# Fitting a helical minibinder to a Bacteroidales acylphosphatase

The site on this Bacteroidales acylphosphatase poses a problem of mixed chemistry. Arginines, histidines and glycine-containing loops lie beside a glutamine-rich helix and exposed hydrophobic side chains. A binder has to cover the nonpolar surfaces while finding partners for the polar groups that it shields from water.

The target sequence is: MEKRFQIYISGNVQRVGFRHQAFQQAKLSGIRGKAMYIDRGLLIEAEGDPEQLNFFVDWCRSGPDGCSIESFEVREMPPFHYTGFEIIHGVISSDSPVDSMIRS

The starting design, a 77-residue minibinder, is: QPPPNFTVIQRRLKRDGPRAVISPAERRFLDEFLEGAREEVAAELALPSGALTPNDRANLAAFARTMAEVARLYRQQ

The two are predicted to dock like this:
Amino acid sequence: MEKRFQIYISGNVQRVGFRHQAFQQAKLSGIRGKAMYIDRGLLIEAEGDPEQLNFFVDWCRSGPDGCSIESFEVREMPPFHYTGFEIIHGVISSDSPVDSMIRS
Amino acid sequence: QPPPNFTVIQRRLKRDGPRAVISPAERRFLDEFLEGAREEVAAELALPSGALTPNDRANLAAFARTMAEVARLYRQQ
């Protein structure tokens, strides 16, 4: 059964290639979701097979060279049923509910 | 089995240089990755001058330099 994770990452993680690397890793792994900047970091939604999700999350814990991660949180959520993986441009307020921040 | 990982390939290229072994699957991944990275950097640099902080610009410049280095090392294969 597929799962969905919300991955919150803070630190020096913006414009270091994190969203692009996440997109490319997700495409190869059958992971669907979105990656977007938030006020103080990065939010990644990842949905797919539990084994592939674990590999994806493990990659996110390190991030690209050149980033520095100050905090890393993962929350399991009910499936949303994403059809692809998309980079969301712009910066989304961290005060907004996470589900309302995600476009389908 | 884990999919190709840009960081793993990058470290292999930096460690081994021209002797790095890059599989056909890894080559296809890297080609798409580097093209997408160039497009992302170009799009961010096209933003109005006030849209990026000095730290954002430093990060983007460092990312662009890293992509150029990997492209150079990869081409030496």
């Amino acid at each position: 059964m597929e799962k969905r994770f919300q991955i919150y990452i803070s630190g020096n993680v913006q414009r270091v290639g994190f969203r692009h690397q996440a997109f490319q890793q997700a495409k190869l792994s059958g992971i669907r979701g979105k990656a977007m900047y938030i006020d103080r970091g990065l939010l990644i939604e990842a949905e797919g097979d539990p084994e592939q999700l674990n590999f994806f999350v493990d990659w996110c814990r390190s991030g690209p060279d050149g980033c520095s991660i100050e905090s890393f949180e993962v929350r399991e959520m009910p499936p949303f049923h994403y059809t692809g993986f998309e980079i969301i441009h712009g910066v989304i307020s961290s005060d907004s509910p996470v589900d309302s921040m995600i476009r389908s | 089995q884990p999919p190709p990982n840009f960081t793993v390939i990058q470290r292999r290229l930096k460690r081994d240089g021209p002797r790095a072994v890059i599989s056909p699957a890894e080559r296809r991944f890297l080609d798409e990755f580097l093209e997408g990275a160039r497009e992302e950097v170009a799009a961010e640099l096209a933003l109005p001058s006030g849209a990026l902080t000095p730290n954002d610009r430093a990060n983007l410049a460092a990312f662009a330099r890293t992509m150029a280095e990997v492209a150079r090392l990869y081409r030496q294969q």

All structures here, and all judgments of whether a mutation strengthens, weakens or preserves binding, come from computation rather than measurement. Each candidate is built on the best design so far and compared with it. Mutations always refer to the binder.

## F63D

Against the starting design, F63D is computed to improve binding. In helix 3, the phenylalanine lies against target V16 and G17, whereas the aspartate meets G17 and H20. The binder also shifts: its P3 reaches target F55 and its T7 hydrogen-bonds to target W59, while its E32 loses a salt bridge to target K27. A small polar residue may suit this spot, though the benefit could come from the new pose as a whole. F63D is carried forward.

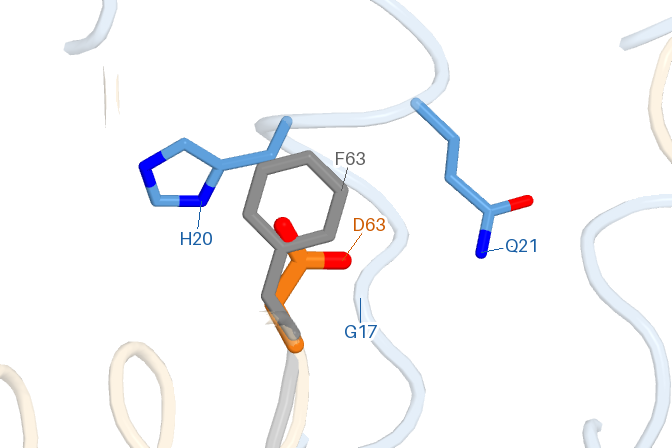
F63D near target G17, H20 and Q21, with the old binder laid onto the new pose, the old side chain gray, the new one orange and target residues blue. The close-ups each come from a single predicted structure, whose polar contacts are dashed; the text goes by what most predictions agree on, which may be fewer bonds.

## F33I

Following F33I, the complex shows much weaker predicted binding. F33, in helix 2, spreads across target Q21, Q24, Q25 and L28, and isoleucine retains only Q24. A branched aliphatic group apparently cannot cover this helical face as a flat ring does. F33 stays.

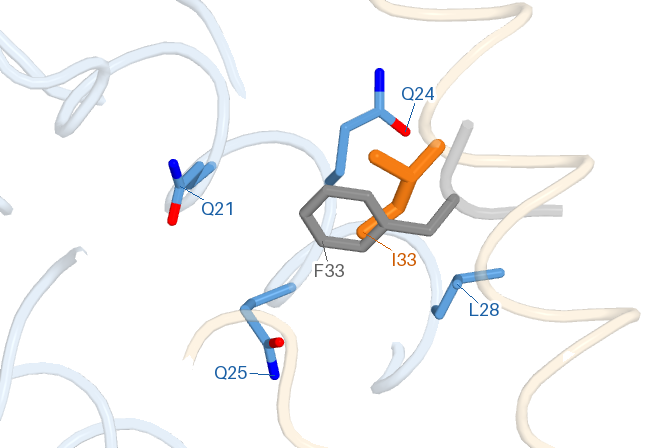
F33I with target Q21, Q24, Q25 and L28.

## N5S

N5S is probably a wash for predicted binding. In the N-terminal loop, asparagine only grazes target Q25 and W59. Serine hydrogen-bonds to W59, but binder T7 loses its bond to the backbone of target G63, so gains and losses may cancel. The mutation is not kept.

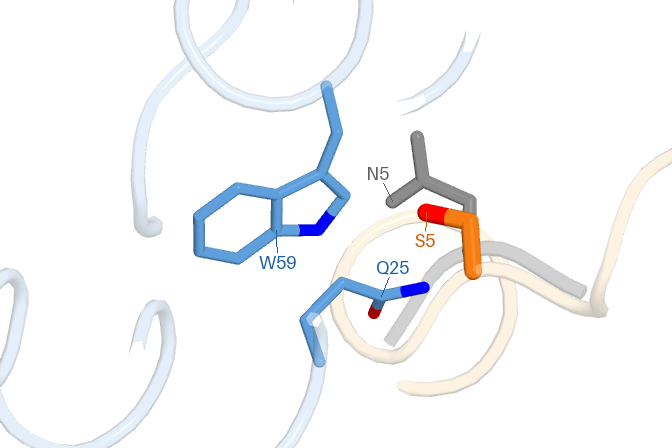
N5S with target Q25 and W59.

## D56S

The computed effect of D56S is strongly negative. In the current pose, D56 of helix 3 forms a salt bridge with target R19, rests against H89 and hydrogen-bonds to the G90 backbone. With serine, which is shorter and uncharged, the binder cannot be placed reliably. This suggests that the aspartate is an anchor, and it is retained.

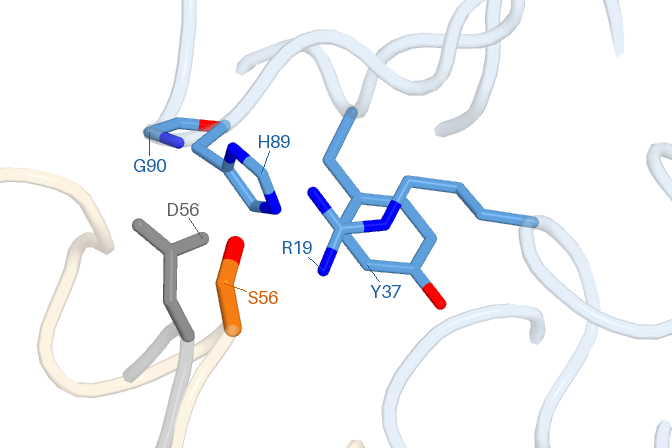
D56S laid onto the earlier design's pose, with target R19, Y37, H89 and G90.

## M67Y

With M67Y, modelled binding is impaired. The helix 3 methionine contacts target Q21, whereas tyrosine merely brushes G17. The pose shifts, and binder P2 and P3 leave target F55. The rigid ring may be too bulky for the previous arrangement. M67 stays.

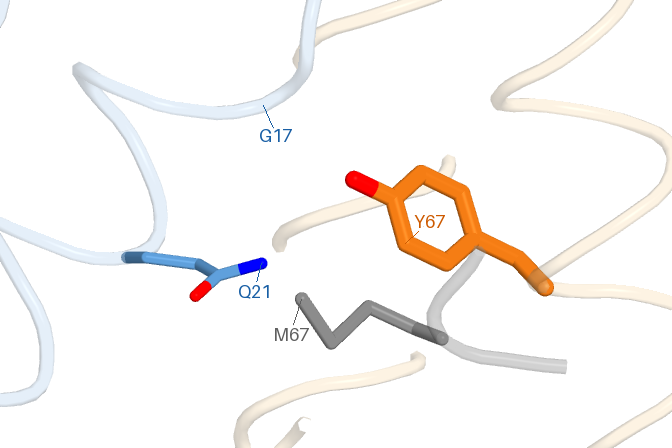
M67Y with target G17 and Q21.

## F29L

F29L is expected to weaken binding greatly. Both side chains touch target L28 from helix 2, so the direct contact does not explain the loss. However, binder E32 and F33 both lose L28, and F33 also loses target Q25. The ring at position 29 may help hold its neighbors in place, and it is kept.

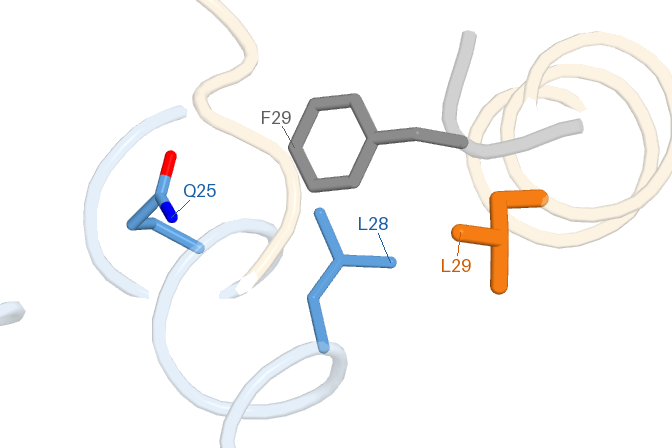
F29L with target Q25 and L28.

## D56E

Computed against the best design so far, D56E is unfavorable. Glutamate preserves the contact with target H89 and the bond to the G90 backbone, but loses the R19 salt bridge. Although the charge is unchanged, the extra methylene probably misplaces the carboxylate. The mutation is dropped.

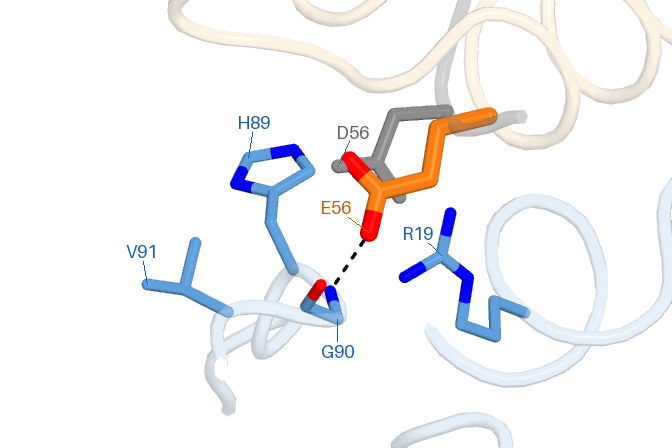
D56E with target R19, H89, G90 and V91.

## D56N

After D56N, predicted binding falls sharply. Asparagine is close to aspartate in shape but cannot form a salt bridge with target R19, and no dependable pose emerges. Taken with serine and glutamate, this implies that position 56 needs both negative charge and the reach of aspartate, which remains.

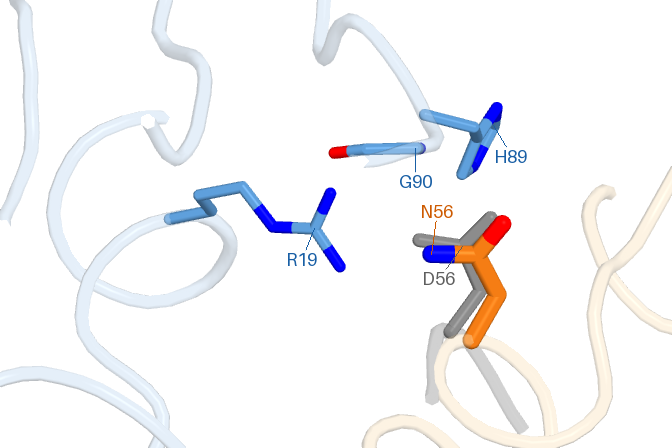
D56N laid onto the earlier design's pose, with target R19, H89 and G90.

## P2W

P2W brings a large predicted impairment. The proline, in the N-terminal loop, sits against target F55. With tryptophan the binding arrangement is uncertain, so no new contacts can be assigned. Added bulk or the loss of proline's backbone rigidity could be responsible. P2 stays.

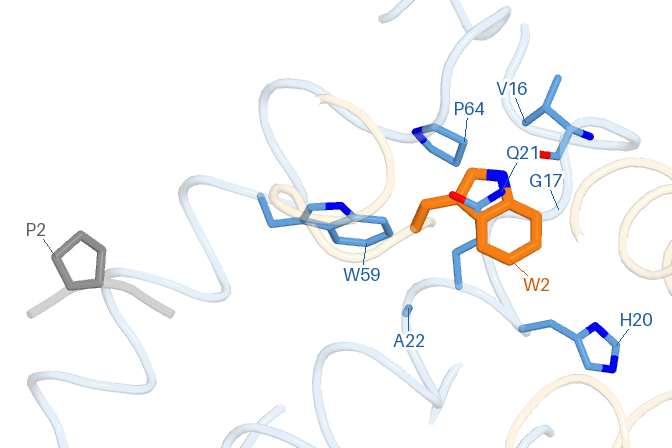
P2W laid onto the earlier design's pose, with target residues including H20, Q21, W59 and P64.

## F33Y

The computed outcome of F33Y is negative. Tyrosine keeps target Q21 and Q24, adds H20, and hydrogen-bonds to Q21 through its side chain and to H20 through the backbone. It gives up target Q25 and L28, as isoleucine does. The new polar bonds apparently do not repay that lost coverage, and phenylalanine is retained.

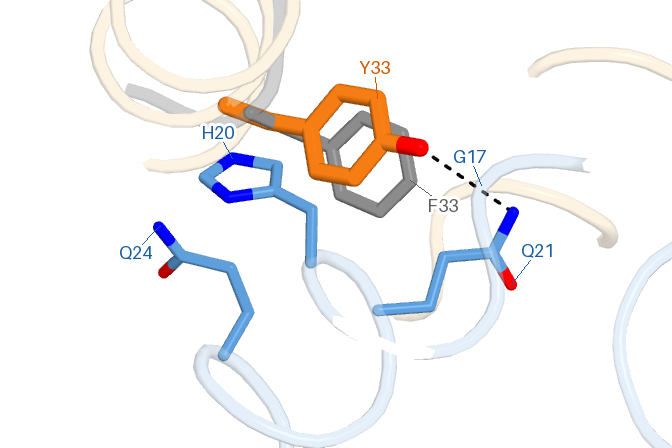
F33Y with target G17, H20, Q21 and Q24, the old binder laid onto the new pose.

## N59A

Following N59A, the complex is predicted to bind far less well. N59, in helix 3, hydrogen-bonds to the backbone of target R15 and lies against R15 and Y37. Alanine has no polar group to offer, and the model finds no trustworthy placement. A hydrogen-bonding side chain seems important beside this loop, so the mutation is rejected.

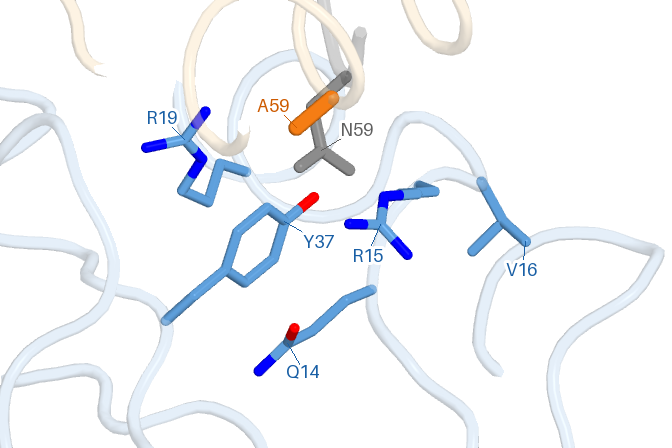
N59A with target Q14, R15, V16, R19 and Y37.

## L52V

L52V is likely to impair binding in the model. From the loop before helix 3, leucine reaches target H89. The shorter valine makes no lasting contact, and although binder L47 now touches H89, it seems a poor substitute. L52 stays.

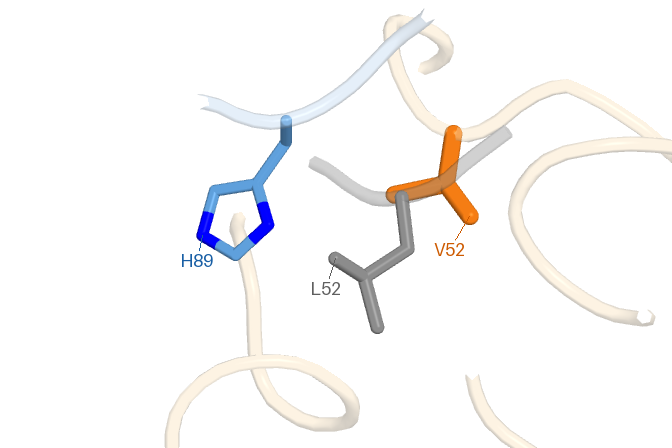
L52V with target H89.

## E40Q

Set against the best design so far, E40Q is computed to be favorable. In helix 2, glutamate and glutamine both contact target H20, F23 and I87. Glutamate has no salt bridge in this pose, so a neutral amide may be easier to bury beside these largely nonpolar neighbors. Elsewhere, binder N55 and N59 gain hydrogen bonds to target Q14 and Y37, respectively, and binder A58 meets target R15. E40Q joins F63D.

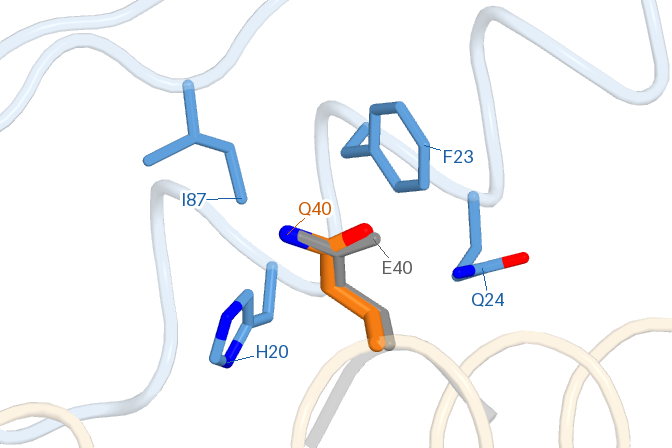
E40Q with target H20, F23, Q24 and I87.

## P2W on the F63D/E40Q design

With P2W in this background, the complex shows weaker predicted binding. Tryptophan keeps proline's contact with target F55 and adds E51. Across the interface, binder A51 and T53 gain backbone bonds to target I92 and G90, but binder E44 loses its hydrogen bonds to target H20 and H89, and binder L52 leaves H89. A bulky terminus may disturb how the whole binder sits. Proline is retained.

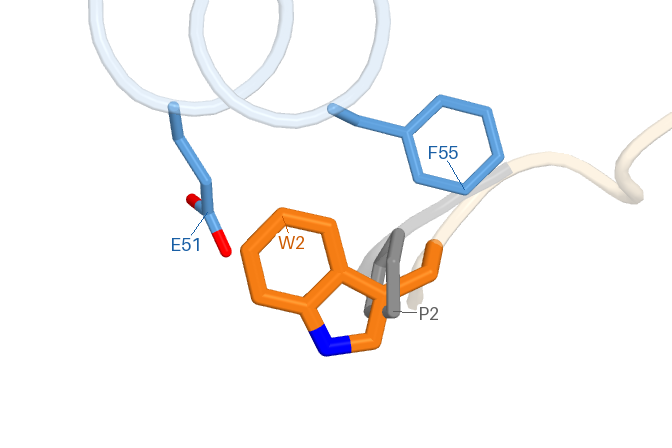
P2W with target E51 and F55.

## N59D

N59D gives a large expected improvement. Asparagine already hydrogen-bonds to target Y37 and the R15 backbone. Aspartate keeps these bonds, extends to the backbone of V16 and G17, and forms a salt bridge with R19. Acylphosphatases bind phosphate with a loop of backbone NH groups and an arginine, and the carboxylate plausibly exploits that preference for anions. N59D is carried forward.

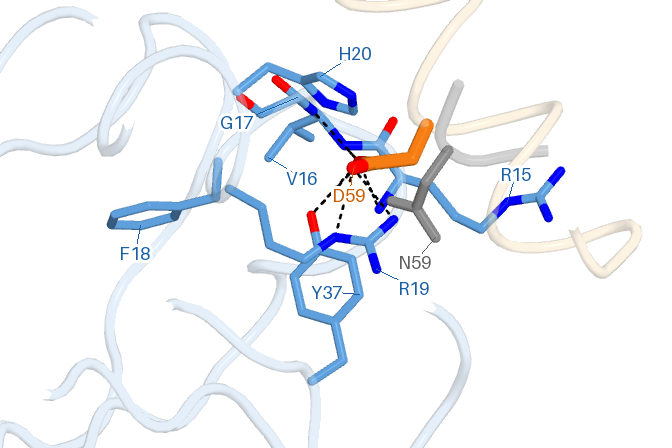
N59D with target R15 through H20 and Y37.

## D59H

The computed result for D59H is a steep loss of binding. Histidine touches target Q14, R15 and Y37 and still bonds to the R15 backbone, but loses the other hydrogen bonds and the R19 salt bridge. Binder D56 loses its bridge to R19 as well. A larger, mostly neutral ring seems ill suited to a site that favors a compact anion. D59 stays.

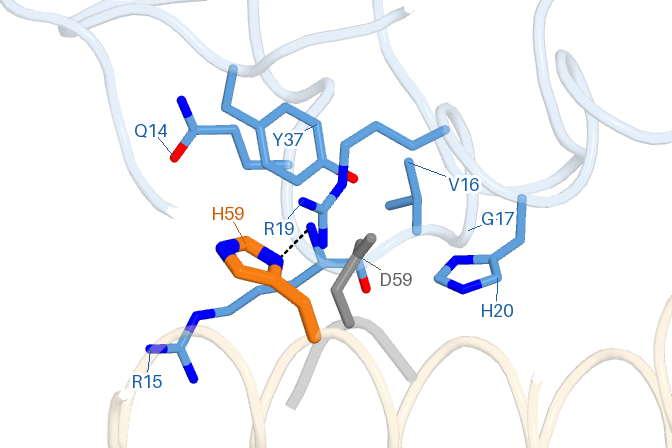
D59H with target Q14, R15, V16, G17, R19, H20 and Y37.

## M67N

Following M67N, predicted binding is essentially unchanged. Methionine's contact with target Q21 disappears, and asparagine finds no consistent partner. That contact therefore seems dispensable, which suggests that tyrosine's cost here comes from its bulk. The mutation is not adopted.

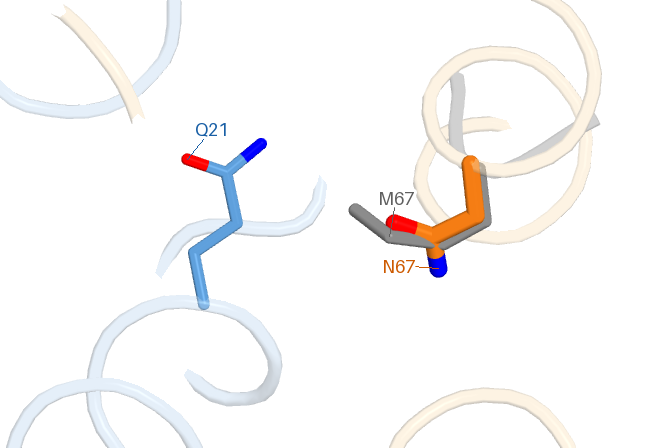
M67N with target Q21.

## A37E

A37E makes little expected difference to binding. The helix 2 alanine only skims target Q24, while glutamate lies against H20 and Q24 without forming a salt bridge. The added contact may just offset the cost of partly burying a charge. A37 stays.

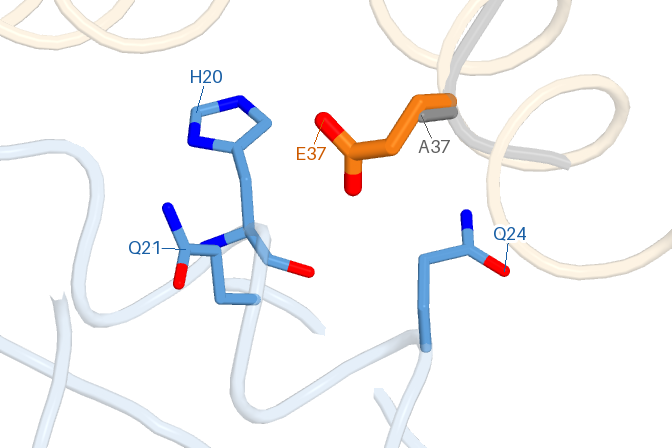
A37E with target H20, Q21 and Q24.

## The resulting design

The best design overall is F63D/E40Q/N59D. It is predicted to bind far better than the starting design, and its interface is modelled with confidence.

Its sequence is: QPPPNFTVIQRRLKRDGPRAVISPAERRFLDEFLEGAREQVAAELALPSGALTPNDRADLAADARTMAEVARLYRQQ

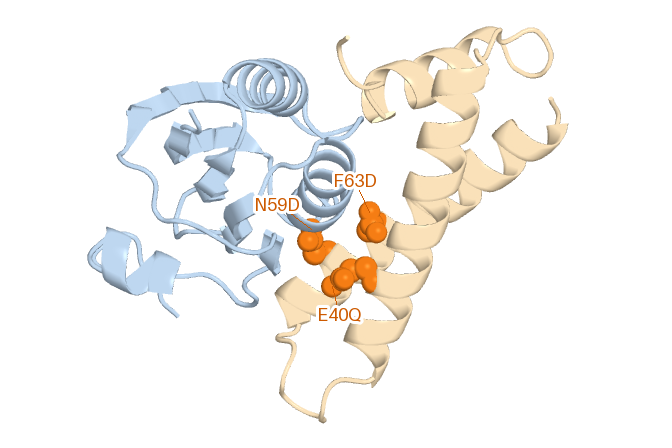
The final complex, with the target pale blue, the binder pale orange and the side chains that differ from the start shown as orange spheres.

## What this target asks of a binder

The predictions favor two aspartates on helix 3, both paired with target R19. Binder D59 engages the backbone of target R15, V16 and G17, while binder D56 also reaches target H89 and G90. Neutral replacements fare worse at both positions, and at 56 even glutamate is a loss.

Nonpolar contacts support this charged center. The models favor phenylalanines at binder positions 29 and 33, over the target helix bearing Q21, Q24, Q25 and L28. They also favor leucine at 52, long enough to reach target H89, and proline at 2 against target F55. Aspartate is preferred to phenylalanine at 63, near target H20, and glutamine to glutamate at 40, beside target F23 and I87.

Binder positions 5, 37 and 67 tolerate the polar substitutions tried, with no predicted gain. The predictions argue against large aromatics at 2 or 67, shorter side chains at 29 or 52, and giving up F33's broad coverage for extra hydrogen bonds.